Client: Which surface of the target does this binder cover?

Consultant: A mostly helical face of the probable GTP-binding protein EngB, with some bordering loops. The binder, a 67-residue minibinder, meets it mainly through a long loop and three strands. Nothing here is measured in a lab: the structures are computed, and each effect is called from a prediction of the interface.

Client: The target sequence is: MEFLASAPDLARCPAGDAPEVAFAGRSNAGKSSVLNRLTGSRHTAKVSKTPGRTRLLNFFALDNGARLVDLPGYGYAKASAGSQAQWQAAVNEYLSFREQLAGVVLVTDIRHPGMAFDEQFIDWALASEMPLHVLLNKADKLKRGAQGRALAAYRKRLGKTATAQLFSALRGEGAAELSAVVLAWAAEH

The starting binder is: MKRKVRLFVTTVKVPTEDGEEELYIFPIRYGGESVSIFVESNDEEFIKRLKEFLQRLQEELAEEERR

This is the structural model for those sequences.
């Protein structure tokens, strides 16, 4: 897997027909650590300090010709409202209109269910029939019983058309299941 | 089979003299270009109606582009 491009908005996203799987989440959910585990390297090096600079959509080419897309995290507390609005606009355009988008992975923190952004994202994905896979990241922070209850609650919320899994970027647990979802979406698109 | 266009709309909170307002960010696509409309409002009914209107508009524009 190789870094392909950074884009500040939908218009600048890479051309071509390659299917894309996007990773979304709040900025404190551990999305970058998930991507590092999935890919075996750091892929956020293009995102500099945020003051005075728009955060970018980062594209990574997979060996099978698909792309992973790292979206800016929602709710970065150190950014001004104007900066947040700017990159959030780019994310909203990408999710709404990107034809290459084959599915979205929502990275959540298992300890904080029901966050407003996460619920809004799930509602949007279900209503649009966008393939959705929810990662309950930081599972290592809960005991197995609590992990199971959290996973069951999400599966009930998501119904038959969307999926969820436990994940620990810290321990590398769940990467194989996540990889299989990404590859399946890319092949089906 | 193309998925139906469904607008992903989020907010950013902005400070005002009396507290906070929600800044709604609506993506719009027209003529192969995409832009965003920024609407600052705490009126949830207006926002709901605006979202419904913009959603219908986008569906009509997507249909025209297929022809």
């Amino acid at each position: 897997m190789e870094f392909l491009a950074s884009a500040p908005d939908l218009a600048r996203c890479p051309a071509g027909d390659a299917p894309e799987v996007a990773f979304a989440g709040r900025s404190n959910a551990g999305k970058s650590s998930v991507l590092n585990r999935l890919t075996g390297s750091r892929h956020t090096a293009k995102v500099s300090k945020t003051p005075g600079r728009t955060r970018l959509l980062n594209f990574f080419a997979l060996d099978n010709g698909a792309r992973l897309v790292d979206l800016p995290g929602y709710g970065y507390a150190k950014a001004s409202a104007g900066s947040q609005a700017q990159w959030q606009a780019a994310v909203n355009e990408y999710l709404s209109f990107r034809e290459q988008l084959a599915g979205v992975v929502l990275v959540t923190d298992i300890r904080h269910p029901g966050m407003a952004f996460d619920e809004q994202f799930i509602d949007w994905a279900l209503a649009s029939e966008m393939p959705l896979h929810v990662l309950l990241n930081k599972a290592d922070k809960l005991k197995r019983g609590a992990q199971g209850r959290a996973l069951a609650a999400y599966r009930k919320r998501l119904g038959k058309t969307a999926t969820a899994q436990l994940f620990s970027a810290l321990r590398g647990e769940g990467a194989a299941e996540l990889s299989a979802v990404v590859l399946a979406w890319a092949a089906e698109h | 089979m193309k998925r139906k266009v469904r607008l992903f709309v989020t907010t950013v909170k902005v400070p005002t003299e009396d507290g906070e307002e929600e800044l709604y960010i609506f993506p719009i696509r027209y003529g192969g270009e995409s832009v965003s409309i920024f609407v600052e409002s705490n009126d949830e009914e207006f926002i709901k109606r605006l979202k419904e209107f913009l959603q219908r508009l986008q569906e009509e524009l997507a249909e025209e582009e297929r022809r």

The first step is R3E. The binder's R3 hydrogen-bonds to the backbone of the target's L101 and rests against M130. How does the variant compare?

Consultant: It probably underperforms the start by a wide margin. E3 has no steady contact, and the binder's T11 loses its backbone bond to the target's Y74. Glutamate likely cannot replace arginine as a hydrogen-bond donor.

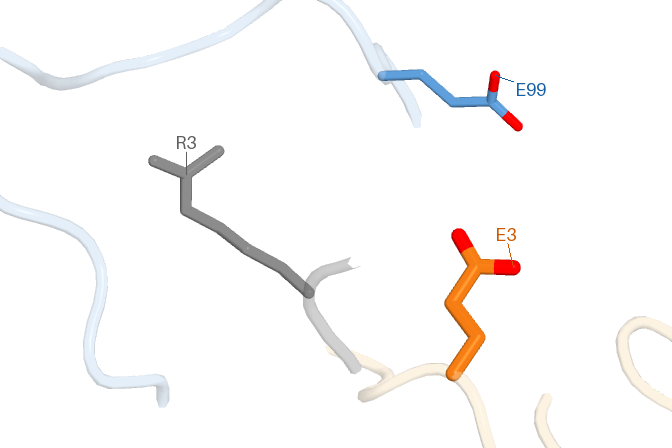
R3E near the target's E99, with the old binder overlaid on the new pose; old side chains are gray, new ones orange and target residues blue. These views use one predicted model apiece and draw its polar contacts as dashes; a bond that most other predictions lack is treated as absent in the text.

Client: Next come F8A, L23G and I25L. F8 sits among the target's N92, L95, F117, F121 and W124, L23 grazes A85, and I25 lies on A85, Q88 and A89. True or false: affinity rises?

Consultant: False; predicted affinity falls sharply. A8 misses F117 and F121, G23 makes no steady contact, and L25 loses A85 and a backbone bond to N92. The missing ring is a plausible cause, but three mutations share the blame.

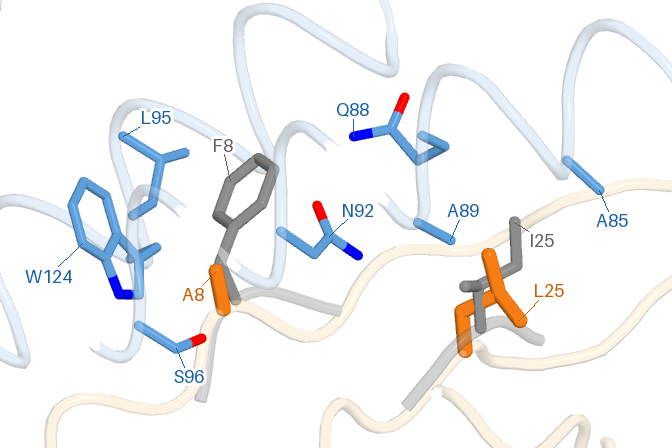
F8A and I25L with the target's A85, Q88, A89, N92, L95 and W124.

Client: Take K2Y, K13F and Q58E. K2 has no steady contact, K13 brushes the target's A81, and Q58, in the binder's helix, leans on F97. I claim a better binder. Agree?

Consultant: Disagree; it is predicted to bind worse. Y2 and F13 add no contacts, and E58 only skims F97. A charge may suit that ring poorly, though this step cannot separate the mutations.

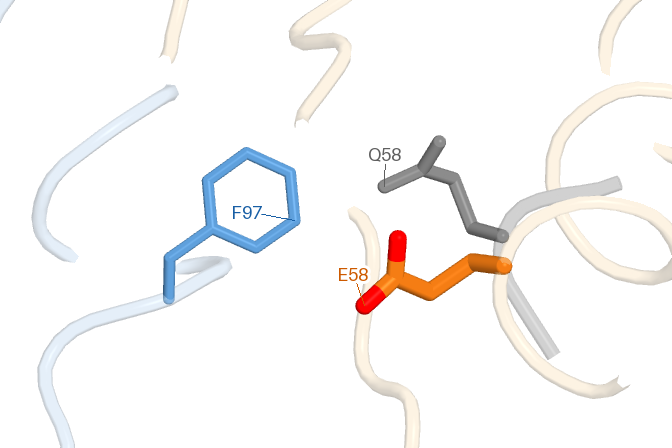
Q58E beside the target's F97.

Client: Loop residue V5 also touches the target's F97. Does V5T make a better or worse binder?

Consultant: Neither; the prediction stays comparable, so it is not kept. T5 still meets F97, probably because threonine has nearly valine's shape.

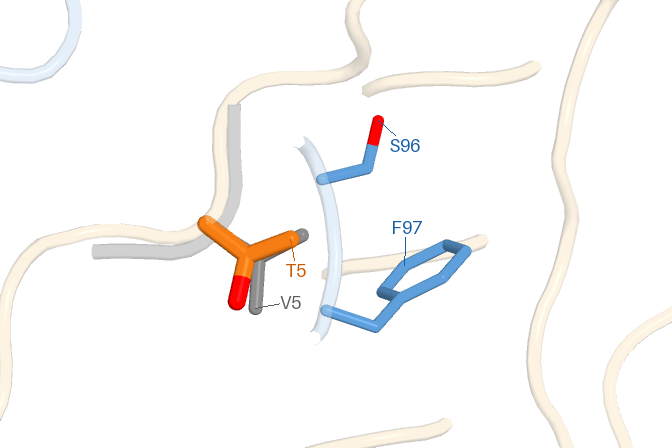
V5T beside the target's S96 and F97.

Client: F38, on the third strand, covers the target's A85 and A89. Should F38V keep, gain or lose binding?

Consultant: It is likely to lose a great deal. No reliable bound arrangement emerges. Alanines protrude so little that a large side chain may be needed to reach them.

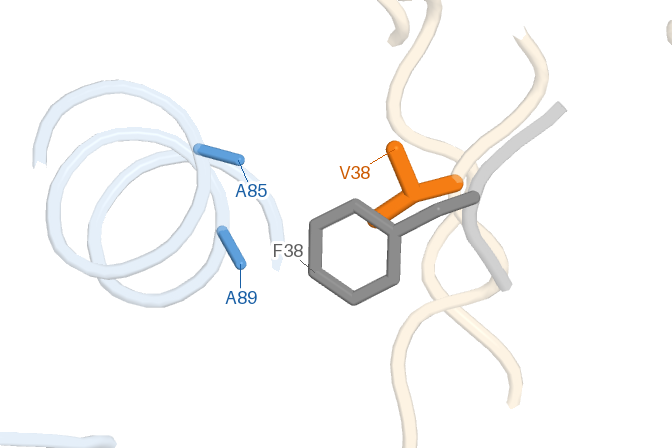
F38V with the target's A85 and A89.

Client: Evaluate F8V, at the loop position touching the target's L95, F117, F121 and W124.

Consultant: It probably falls far short of the start, and the binder cannot be placed with confidence. Valine is hydrophobic, but presumably too short to fill this aromatic pocket.

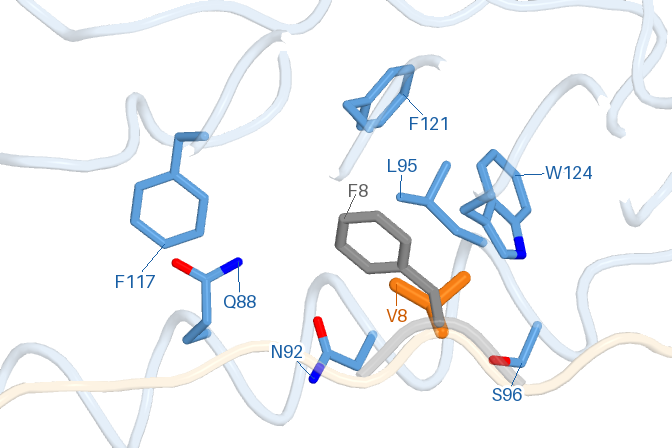
F8V with the target's L95, F117, F121 and W124.

Client: R6 lies against the target's W124 and S128, with a backbone bond to W124. True or false: R6I boosts affinity?

Consultant: True, predicted affinity goes up, and this becomes the best design so far. I6 keeps those contacts and adds A127, while the binder's F8 gains a backbone bond to N92. A compact nonpolar side chain likely suits the tryptophan and alanine better than a flexible, charged one.

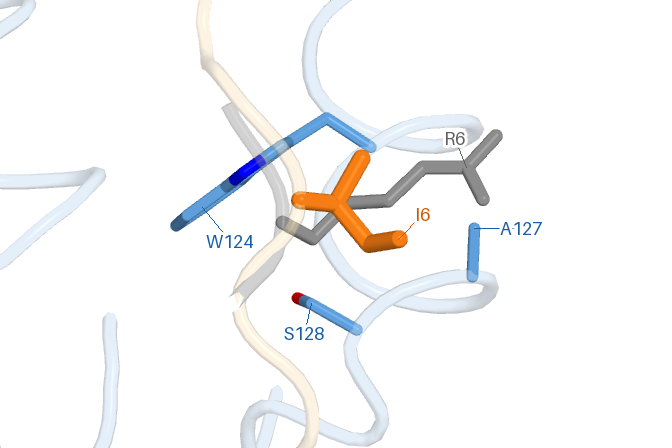
R6I with the target's W124, A127 and S128.

Client: To that, add S36K, F38M and Q58M. S36 hydrogen-bonds to the target's E93, F38 covers A85 and A89, and Q58 meets F97. I say it binds better.

Consultant: Disagree; the modelled binding is much worse. M58 still meets F97, but M38 hardly reaches A85, and K36 grazes A89 without pairing with E93. Either loss could matter.

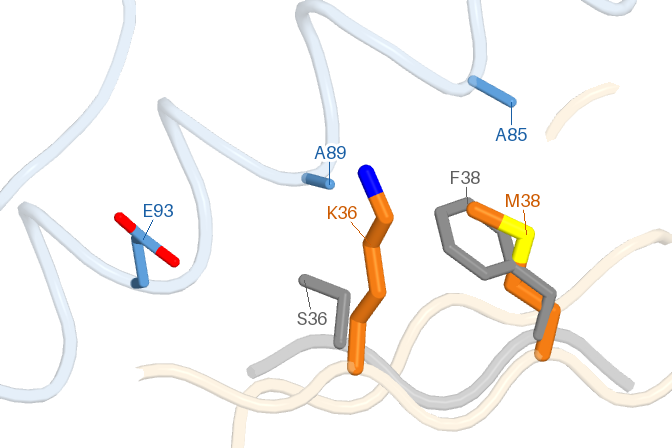
F38M and S36K with the target's A85, A89 and E93.

Client: Consider T11V, I25T and F38E. T11's backbone bonds to the target's Y74, while I25 and F38 share A85 and A89. Better or worse?

Consultant: A far worse binder in the prediction, with no dependable placement. Two polar replacements probably spoil the cover over the alanines, but no single mutation is isolated.

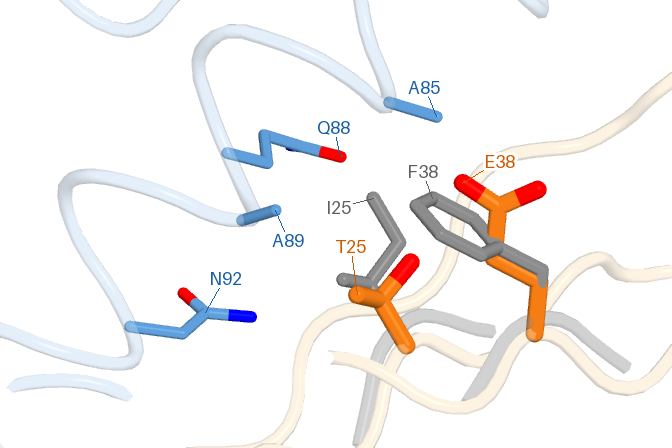
I25T and F38E with the target's A85, Q88, A89 and N92.

Client: Does F38E alone, replacing the ring over those alanines, keep, gain or lose binding?

Consultant: It is expected to lose heavily, again without a settled position, so it could account for the previous step by itself. The alanines offer a carboxylate no partner.

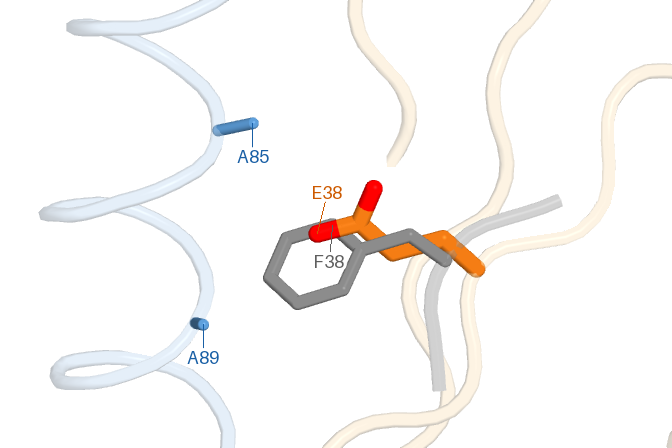
F38E with the target's A85 and A89.

Client: How does T11S compare, on the first strand, where the backbone bonds to the target's Y74?

Consultant: It probably outperforms the best design so far, and it is carried forward. The Y74 bond stays, and the binder's V12 leaves A81. These contacts do not explain the gain.

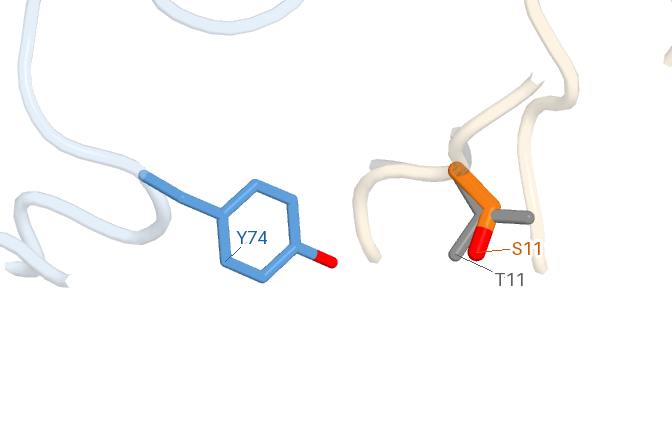
T11S beside the target's Y74.

Client: F8 fills its pocket and makes backbone bonds to the target's N92 and S96. True or false: F8S raises affinity?

Consultant: False; computed affinity drops steeply. S8 keeps both bonds but loses F117 and F121, which suggests that the ring's reach matters beyond the backbone bonding.

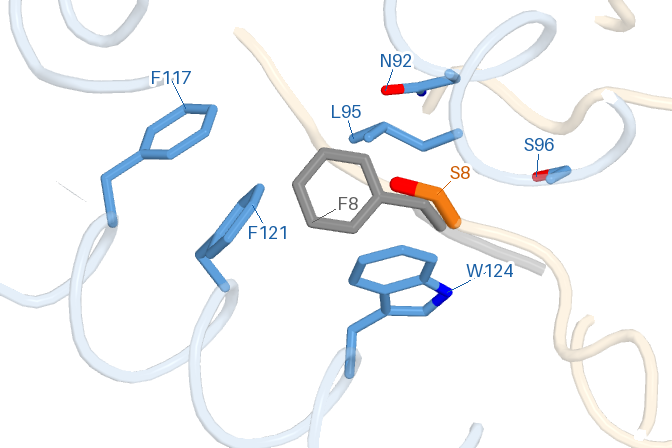
F8S with the target's N92, L95, S96, F117, F121 and W124.

Client: Now R3K, L7I and R29T. R3 bonds to the target's L101 backbone and touches E129, M130 and P131; L7 and R29 rest on F97. My claim is stronger binding.

Consultant: Disagree; it is predicted to bind far worse, with no trustworthy arrangement. Two swaps look conservative, but lysine offers fewer hydrogen bonds and isoleucine branches closer to the backbone. The culprit is unresolved.

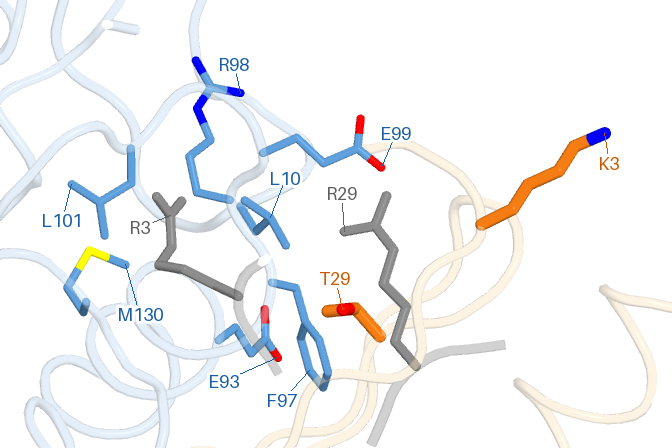
R3K and R29T overlaid on the earlier design's pose, with the target's F97, R98, L101 and M130.

Client: I25, on the second strand, contacts the target's A85, Q88 and A89, with a backbone bond to N92. Is I25F better or worse?

Consultant: Much worse, by prediction. F25 retains those contacts, but the binder's S11 loses Y74 and its V12 loses A85. The larger ring may displace the neighbouring strand.

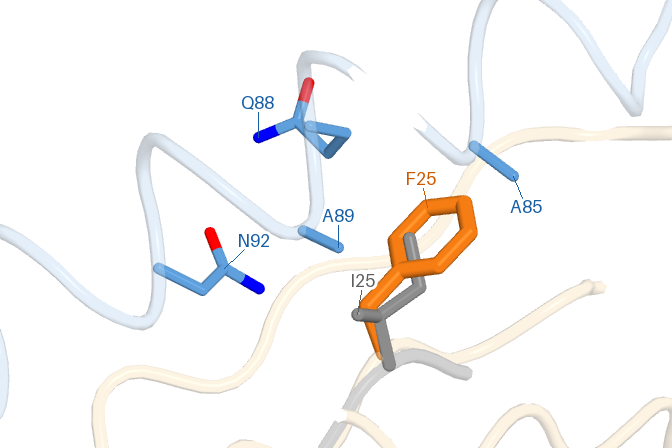
I25F with the target's A85, Q88, A89 and N92.

Client: Take V5L, S34A and L54F. V5 touches the target's F97, S34 touches F97 and hydrogen-bonds to E93, and L54 has no steady target contact. Keep, gain or lose?

Consultant: Likely to gain, so all three join the best design so far. L5 stays on F97, A34 touches E93 and F97 without the hydrogen bond, and F54 remains off the interface. The binder's R3 gains bonds to the L95 and R98 backbones, and its K4 pairs backbones with S128. The loop may sit better, but no one mutation can take the credit.

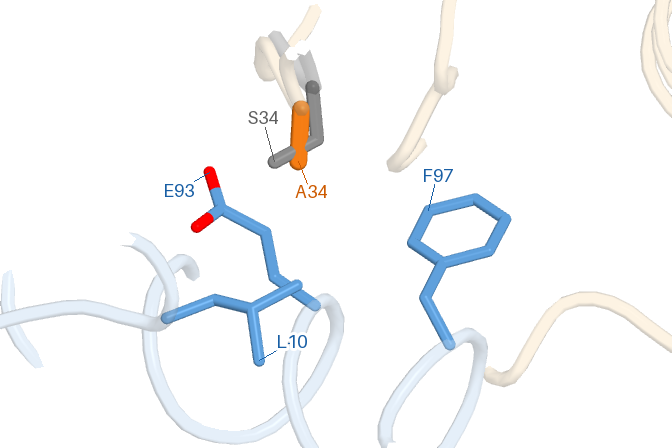
S34A with the target's L10, E93 and F97.

Client: Evaluate L7V, where the loop's leucine lies on the target's F97.

Consultant: It probably underperforms badly, with no convincing bound position. Leucine's length and shape seem needed here; isoleucine also appeared in a losing variant, though with other mutations.

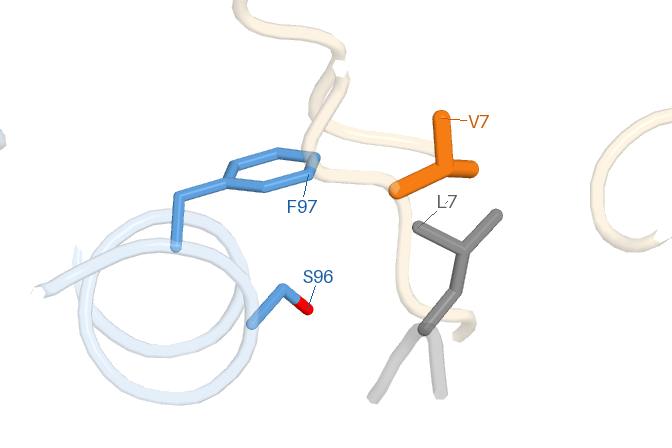
L7V overlaid on the earlier design's pose, with the target's S96 and F97.

Client: V12, on the first strand, touches the target's Q84 and A85. True or false: V12F increases affinity?

Consultant: False; predicted affinity stays level, and the mutation is not kept. F12 adds A81, so there seems to be room for a ring but little reward.

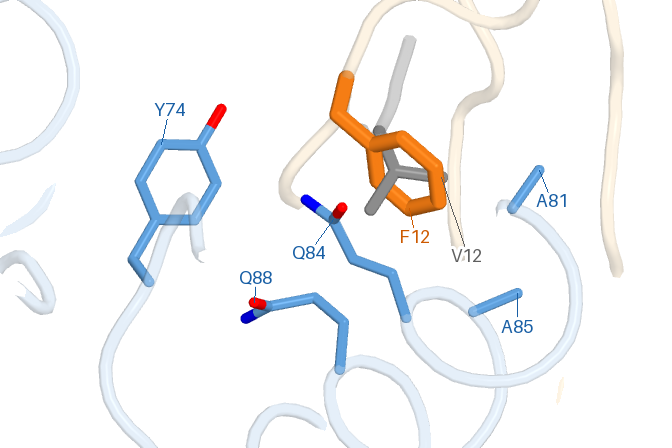
V12F with the target's A81, Q84 and A85.

Client: Which design is best overall?

Consultant: The one carrying V5L, R6I, T11S, S34A and L54F. It is predicted to bind far better than the start, with a confidently modelled interface.

Its sequence is: MKRKLILFVTSVKVPTEDGEEELYIFPIRYGGEAVSIFVESNDEEFIKRLKEFFQRLQEELAEEERR

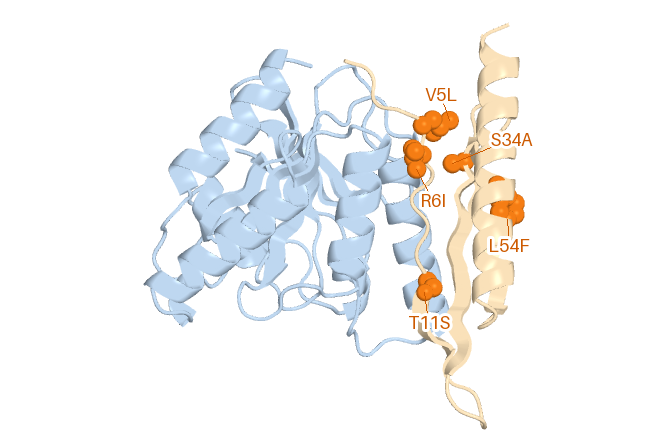
The final complex, with the target pale blue, the binder pale orange and the side chains changed from the start as orange spheres.

Client: What does this target want from a binder?

Consultant: The predictions favor well-fitted hydrophobic side chains. In the binder's loop, that means F8 in the pocket of the target's L95, F117, F121 and W124, I6 against W124 and A127, and L7 on F97. On the strands, I25 and F38 cover the target's A85 and A89. They also favor arginine at binder position 3, bonding to the target's backbone, and serine over threonine at 11. Positions 5 and 12 look more tolerant.

They argue against shrinking binder residues 7, 8 or 38, putting a ring at 25, or placing glutamate at 3 or 38.